# Mutations in a minibinder against dTDP-4-dehydrorhamnose 3,5-epimerase

The starting design was a helical, 64-residue minibinder modelled against strands and loops of bacterial dTDP-4-dehydrorhamnose 3,5-epimerase.

Starting design: MFDIEQYLEQGSKYALDPIAEQYPDSQIDELLARAERVYNGDFSDDGKEAARQFIELLKEKRAQ

Target: MIFKEQNIKGVYIITPEPFSDERGSFMRNFCQKEFDDQGIDKEVKQANLSYNKSAYTLRGFHYQLEPFQESKTMTCVDGEIYDVVVDLRKESKTYKKWISTTLNPQNRLSIHIPKGCANAFLTMKNNTLVHYYSSQIYSPNHERGVNYKDPEFNFEWPIQPQIISEKDNNHPFI

Folding the sequences together gives this model.
Amino acid sequence: MIFKEQNIKGVYIITPEPFSDERGSFMRNFCQKEFDDQGIDKEVKQANLSYNKSAYTLRGFHYQLEPFQESKTMTCVDGEIYDVVVDLRKESKTYKKWISTTLNPQNRLSIHIPKGCANAFLTMKNNTLVHYYSSQIYSPNHERGVNYKDPEFNFEWPIQPQIISEKDNNHPFI
Amino acid sequence: MFDIEQYLEQGSKYALDPIAEQYPDSQIDELLARAERVYNGDFSDDGKEAARQFIELLKEKRAQ
């Protein structure tokens, strides 16, 4: 795997290295050794699937508080997402900065989100399937969010989100 | 304006029509210039195809 650190420390775009033959292709999208050698959190406590029936569905921003902070590695298995990561680490030089990355099966990109960052995605196609690894167990009492409309961040979206849960639409502003 | 060049470079094509429609006519020439940089750049075939489709949509919108 090829790891490219982004302008937010600990955020990586991950490009797989596929092997192809007449049957199709094989690629590794997670490896504890490669993550460890890169200094990336190699822990996986959960692997989750998110199926999204409709395009322009927003999920996020989500993160968990100490002691249940999580890192995530996210991949779009089918369809397409526009993924946004925001830095919430108050002592970071990129505090409140964000980056975006488009993930789909054609570009095969994954994004690694370190502890202390929040993550959201907007689906760009119907029937989008997202897969991610988490370093932590889901803890409802420690789950927090960032509102996608919070003016402190000036998030930019390719299309305005059209389908949003009540919970995600009502995250408090910072 | 979100980073349309990065979006196209990554081979994104599923929302190009509604993206083209959301911008006012005054921004079409700027969007064309950005899409043409991707189309003419040293990018993947998927990125060039996404840019080609977006250019076509923008030209159709400008002609209306």
């Amino acid at each position: 795997m090829i790891f490219k650190e982004q302008n937010i420390k600990g955020v990586y775009i991950i490009t797989p290295e596929p092997f192809s033959d007449e049957r199709g292709s094989f690629m590794r999208n997670f490896c504890q050794k490669e993550f460890d050698d890169q200094g990336i959190d190699k822990e996986v406590k959960q692997a989750n699937l998110s199926y999204n029936k409709s395009a322009y569905t927003l999920r996020g921003f989500h993160y968990q508080l100490e002691p249940f902070q999580e890192s995530k590695t996210m991949t779009c298995v089918d369809g397409e997402i526009y993924d946004v990561v925001v830095d919430l680490r108050k002592e970071s030089k990129t505090y409140k900065k964000w980056i975006s990355t488009t993930l789909n099966p054609q570009n095969r990109l994954s994004i690694h989100i370190p502890k202390g960052c929040a993550n959201a995605f907007l689906t760009m196609k119907n029937n989008t399937l997202v897969h991610y690894y988490s370093s932590q167990i889901y803890s409802p009492n420690h789950e927090r969010g960032v509102n996608y409309k919070d003016p402190e961040f000036n998030f930019e979206w390719p299309i305005q989100p059209q389908i949003i849960s009540e919970k995600d639409n009502n995250h408090p502003f910072i | 304006m979100f980073d349309i060049e990065q979006y196209l470079e990554q081979g994104s094509k599923y929302a190009l029509d509604p993206i083209a429609e959301q911008y006012p006519d005054s921004q079409i020439d700027e969007l064309l210039a950005r899409a043409e940089r991707v189309y003419n750049g040293d990018f993947s075939d998927d990125g060039k195809e996404a840019a080609r489709q977006f250019i076509e949509l923008l030209k159709e919108k400008r002609a209306q």

In the binder's first helix, Gln6 and Gln10 hydrogen-bonded to the target backbone at Ser100 and Thr102, and Tyr7 to target Glu80. In the following loop, Tyr14 lay against target Glu80 and Lys125. Binder Phe2, Pro18, Ile19 and Gln22 gathered around the target loop from Glu156 to Ile159. All structures and binding changes were predicted by computation, and none was checked experimentally.

Each mutant was compared with the best design up to that point, called the parent sequence.

## Y7L, Y14D and F54L

The Y7L/Y14D/F54L mutant was predicted to be severely damaging and could not be placed reliably. The mutations removed Tyr7's bonding hydroxyl and put a carboxylate where Tyr14 had met target Glu80, possibly causing repulsion. Binder Phe54 had made no consistent target contact.

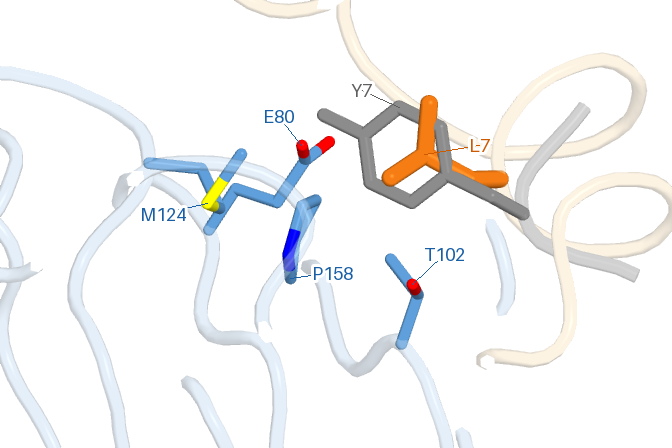
Y7L beside target Glu80, Thr102, Met124 and Pro158, with the old side chain gray, the new one orange and target residues blue. Each close-up shows one of several predicted models, with close polar atoms joined by dashes; the text counts only contacts that most of the models share.

## F2N, G11E and K13R

Combining F2N, G11E and K13R ranked far lower, leaving the binding mode uncertain. Asparagine probably could not replace Phe2's broad contact with target Glu156, Trp157 and Pro158. Binder Gly11 and Lys13 had only grazed the target, although losing glycine may have strained their loop.

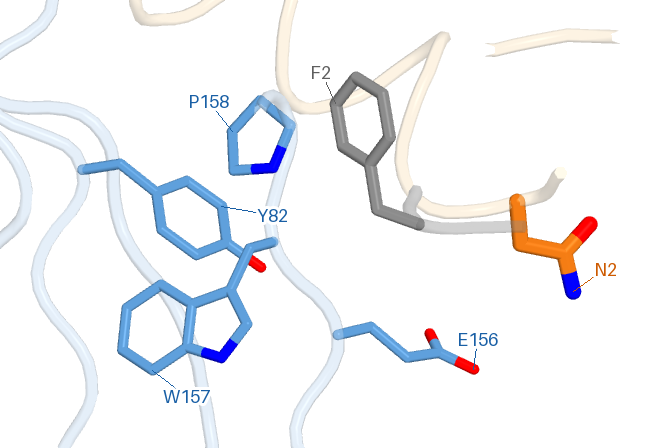
F2N overlaid on the parent pose, with target Tyr82, Glu156, Trp157 and Pro158.

## Q6E, Y14Q and Q22E

Together, Q6E, Y14Q and Q22E were computed to be highly unfavorable. No dependable complex emerged. Binder Gln6 and Gln22 had bonded to the target backbone at Ser100 and Pro158, and glutamate cannot donate a hydrogen bond as glutamine does. Losing the Tyr14 ring may also have contributed.

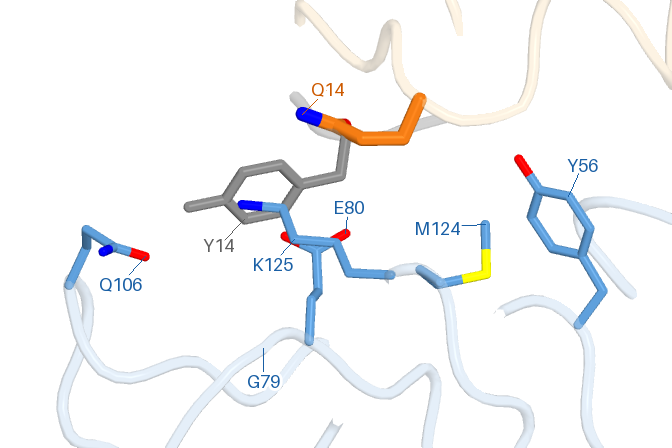
Y14Q near target Tyr56, Glu80 and Lys125.

## Q10T and A15I

The Q10T/A15I mutant was predicted to destabilize the complex greatly, and its placement was unresolved. Threonine may have been too short to reproduce Gln10's contacts with target Thr101 and Thr102, while isoleucine may have crowded target Tyr56 and Met124, which Ala15 had just brushed.

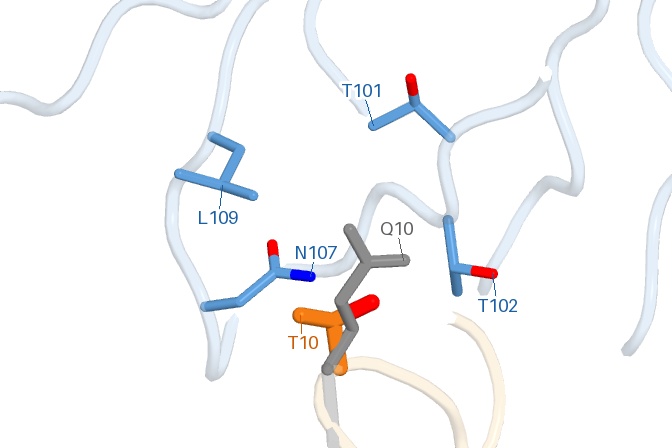
Q10T beside target Thr101, Thr102 and Asn107.

## Q6K and Y7F

Pairing Q6K with Y7F ranked far higher, and this mutant became the parent sequence. Lys6 kept the bond to the target's Ser100 backbone. Phe7 gave up the bond to target Glu80 but nestled among Tyr82, Thr102, Met124 and Pro158, a largely nonpolar patch that plausibly suited a ring without a hydroxyl.

The backbones of binder Gly11 and Lys13 also gained hydrogen bonds to target Asn104 and Glu80, respectively. Neither mutation was tested alone, so the gain belonged to the pair.

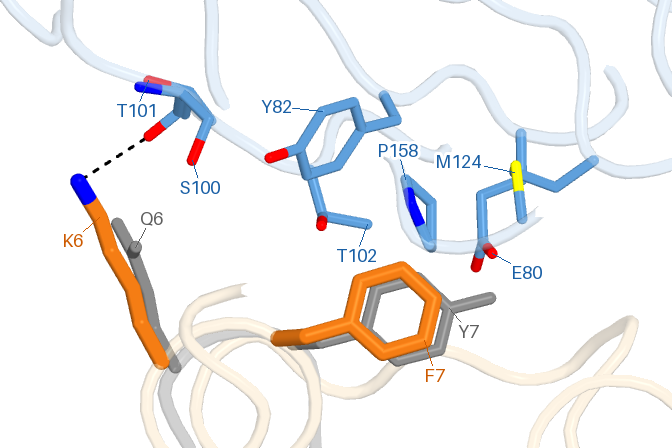
Y7F and Q6K with target Glu80, Tyr82, Ser100, Thr102, Met124 and Pro158.

## Q10D, A15S and I19M

The Q10D/A15S/I19M mutant ranked far lower. Asp10 kept the hydrogen bonds of Gln10 but lost contact with target Thr101. Ser15 added bonds to target Tyr56 and Met124, and Met19 reached target Ile159. The binder's N-terminus also gained contacts, whereas Phe7 separated from target Thr102. These changes did not readily explain so large a drop.

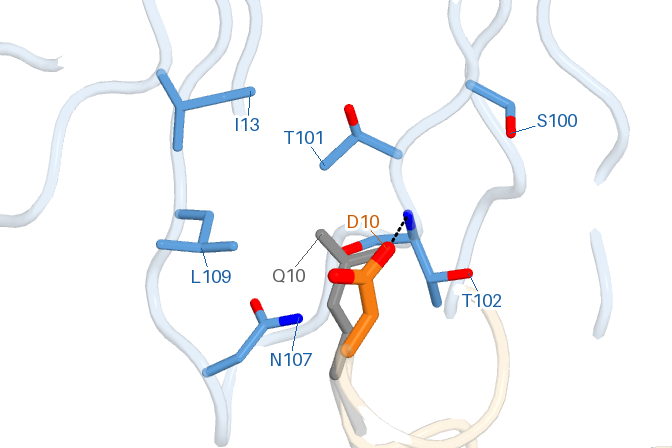
Q10D near target Ser100, Thr101, Thr102 and Asn107.

## K6E and D46E

K6E with D46E was predicted to be very damaging and gave no trustworthy pose. Glutamate could not donate Lys6's hydrogen bond to the target's Ser100 backbone. This seemed the likelier cause, since Asp46, in the binder's fourth helix, had only skimmed target Gln106.

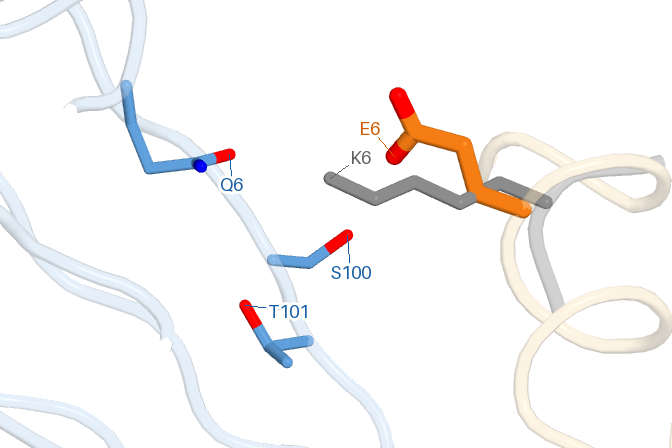
K6E beside target Gln6, Ser100 and Thr101.

## A15S and I19M

The A15S/I19M pair was computed to be strongly unfavorable, even without Q10D. Ser15 again bonded to target Tyr56 and Met124, and Met19 touched target Pro158 and Ile159, where Ile19 had met only Pro158. Binder Phe2 gained target Tyr82 while Phe7 lost target Thr102, which may have reflected poorer seating overall.

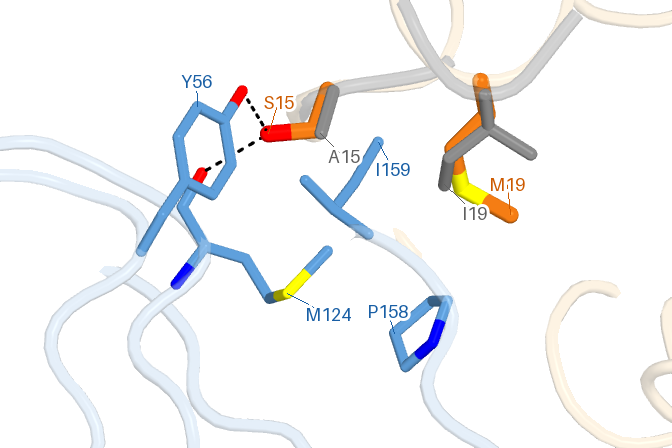
A15S and I19M with target Tyr56, Met124, Pro158 and Ile159.

## F7L and P18V

The F7L/P18V mutant ranked far below the parent sequence and had no well-defined pose. Leucine probably filled the patch around target Tyr82 and Met124 less well than Phe7's flat ring. The effect of replacing Pro18, which had rested on target Ile159, could not be separated.

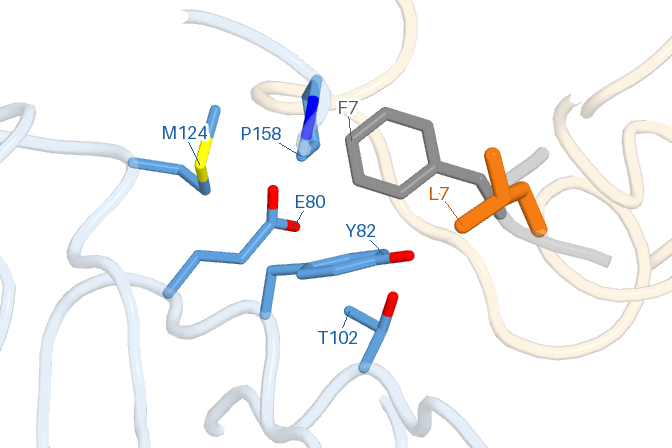
F7L among target Tyr82, Thr102, Met124 and Pro158.

## F2W, S12N and D46A

F2W, S12N and D46A together were predicted to destabilize the complex severely, leaving its geometry in doubt. Tryptophan may have been too large for Phe2's site along target Glu156 to Pro158, and asparagine may have disrupted Ser12's hydrogen bond to target Glu80. Binder Asp46 had been peripheral.

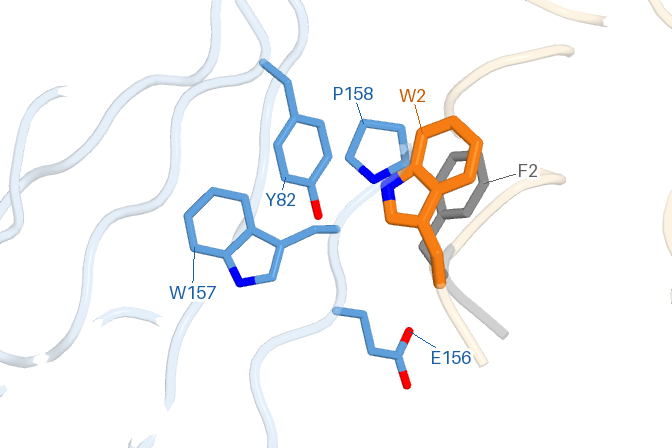
F2W beside target Tyr82, Glu156, Trp157 and Pro158.

## Y14N, A15Y and I19W

The Y14N/A15Y/I19W mutant was computed to be very unfavorable and could not be positioned with confidence. It lost the ring lying on target Glu80 and Lys125, while adding bulk that may not have fitted against target Tyr56 and Pro158.

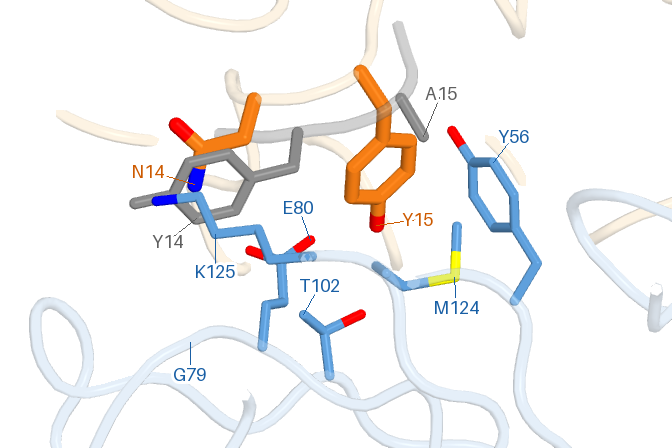
A15Y and Y14N with target Tyr56, Glu80, Met124 and Lys125.

## Q10D, A15S and P18V

The Q10D/A15S/P18V mutant was predicted to be advantageous and became the parent sequence. Asp10 preserved hydrogen bonds with target Thr102 and Asn107, and Val18 took over proline's nonpolar contact with target Ile159. Ser15 stayed against target Tyr56 while adding bonds to it and to the Met124 backbone, as a small hydroxyl-bearing residue can.

Q10D and A15S had ranked far lower alongside I19M, so their value apparently depended on binder positions 18 and 19. Here Phe7 retained its contact with target Thr102.

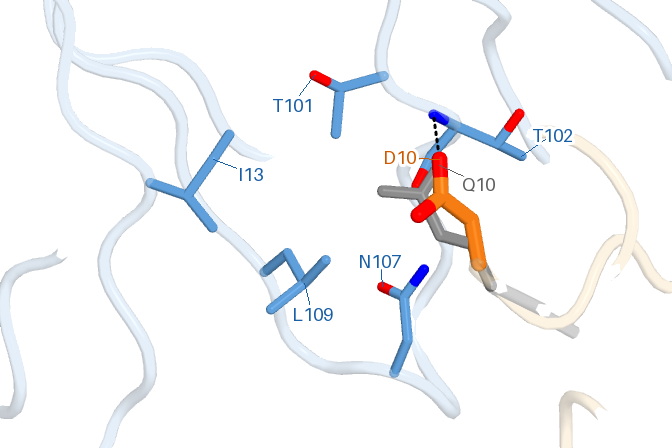
Q10D beside target Thr101, Thr102 and Asn107.

## I19M, A20V and G47A

I19M, A20V and G47A were predicted to be tolerated, ranking about level, and were not carried forward. Met19 matched isoleucine's contacts with target Pro158 and Ile159, and binder positions 20 and 47 made no persistent contact. Phe2 gained a backbone bond to target Glu156, perhaps offsetting the loss of Gln22's bond to target Pro158.

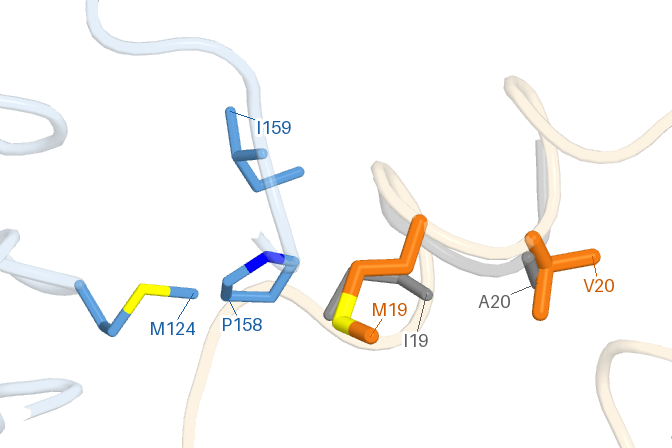
I19M and A20V with target Met124, Pro158 and Ile159.

## F2S and F7W

The F2S/F7W mutant ranked much lower, with no reliable binding mode. Both original rings had touched target Pro158. Serine probably left that loop poorly covered, while tryptophan may have overfilled the site beside target Tyr82 and Met124.

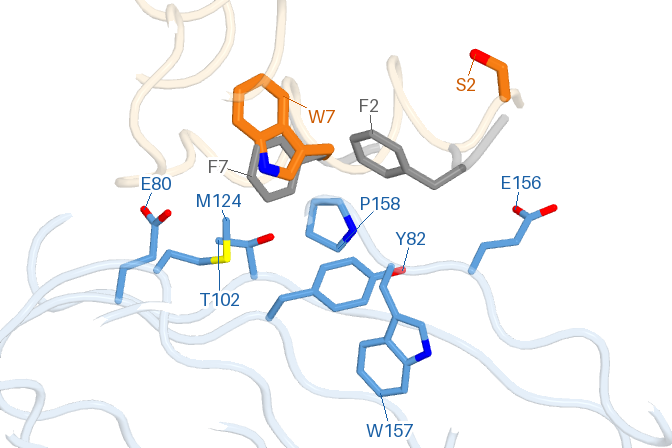
F7W and F2S overlaid on the parent pose, with target Tyr82, Met124, Trp157 and Pro158.

## I19M, A20V and E21K

Combining I19M, A20V and E21K was computed to be roughly neutral, and the parent sequence was retained. Met19 again covered target Pro158 and Ile159, and Gln22's bond to the target backbone was lost. Binder positions 20 and 21 did not steadily engage the target, which may explain why a charge reversal was accommodated.

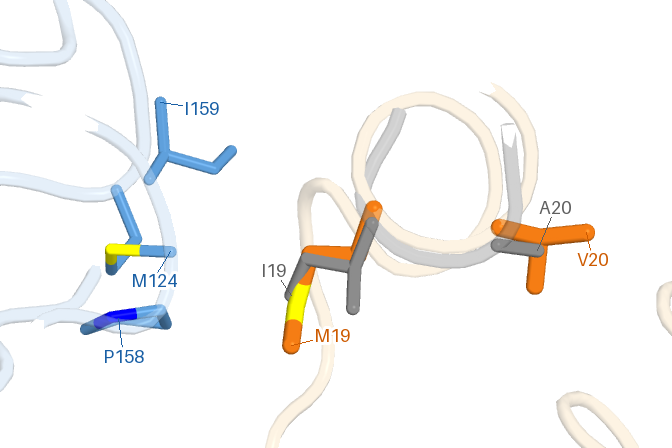
I19M and A20V shown with target Met124, Pro158 and Ile159.

## K6E, S12M and V18T

The K6E/S12M/V18T mutant was predicted to be highly damaging and yielded no credible pose. It removed the side-chain donors to target Ser100 and Glu80 and put a hydroxyl where valine had met nonpolar target Ile159. Any of these changes could have contributed.

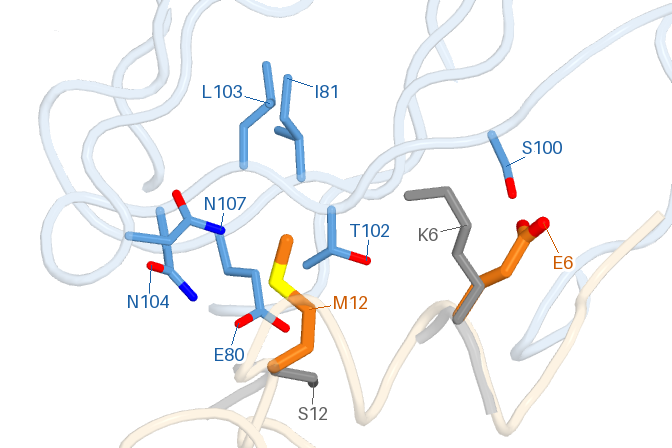
K6E and S12M overlaid on the parent pose, with target Glu80, Ser100 and Thr102.

## K6Y and S12R

K6Y plus S12R was predicted to destabilize the complex sharply, and its arrangement was uncertain. Although arginine complements target Glu80 in charge, it may not have fitted where the small Ser12 had bonded. Tyr6 may likewise have missed lysine's bond to target Ser100.

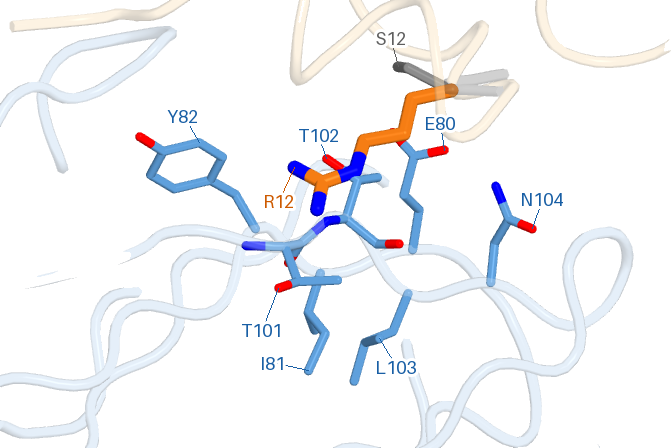
S12R overlaid on the parent pose, with target Glu80, Thr102 and Asn104.

## F7Y, K13I and Y14N

The F7Y/K13I/Y14N mutant ranked far lower. Tyr7 regained its bond to target Glu80 but lost packing against Thr102 and Met124. Ile13 lacked lysine's backbone bond to target Glu80 and its contact with Gln106. Asn14 bonded to target Glu80, while binder Ser12 switched from Glu80 to Thr102. The new bonds apparently did not compensate for poorer packing and rearranged loop contacts.

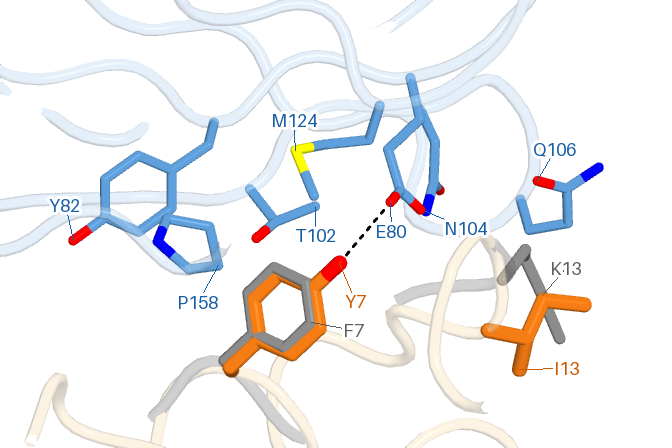
F7Y and K13I with target Glu80, Tyr82, Thr102, Gln106 and Met124.

## The resulting design and the target's preferences

The best design carried Q6K, Y7F, Q10D, A15S and P18V. It ranked far higher than the start and had a confidently predicted interface.

Final design: MFDIEKFLEDGSKYSLDVIAEQYPDSQIDELLARAERVYNGDFSDDGKEAARQFIELLKEKRAQ

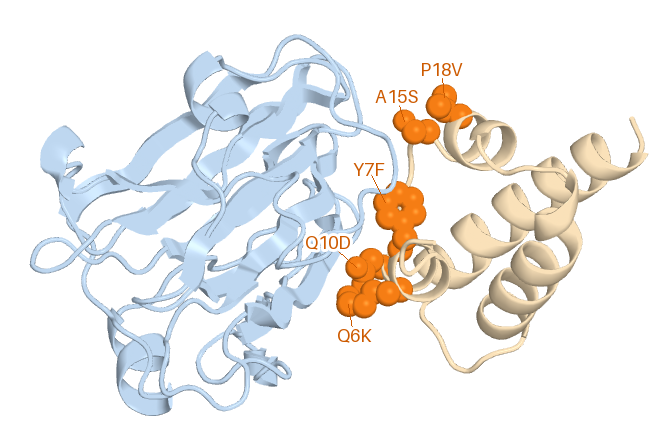
The final complex, with the target pale blue, the binder pale orange and mutated side chains as orange spheres.

The predictions favored phenylalanine at binder positions 2 and 7, around target Pro158, and medium-sized nonpolar residues at 18 and 19, against target Ile159. They also favored a hydrogen-bond donor such as Lys6 facing target Ser100, with Asp10 bonding to target Thr102. In the binder loop, the preferred arrangement had Gly11 bonded to target Asn104, Ser12, Lys13 and Tyr14 around target Glu80, and a small residue at 15 beside target Tyr56.

The predictions disfavored mutants with glutamate at binder position 6, larger residues at 12, bulky ones at 15, or replacements for Phe2, Phe7 or Tyr14. Extra hydrogen bonds alone did not ensure a higher rank. Because mutations were always made in groups, these preferences for individual positions remained inferences.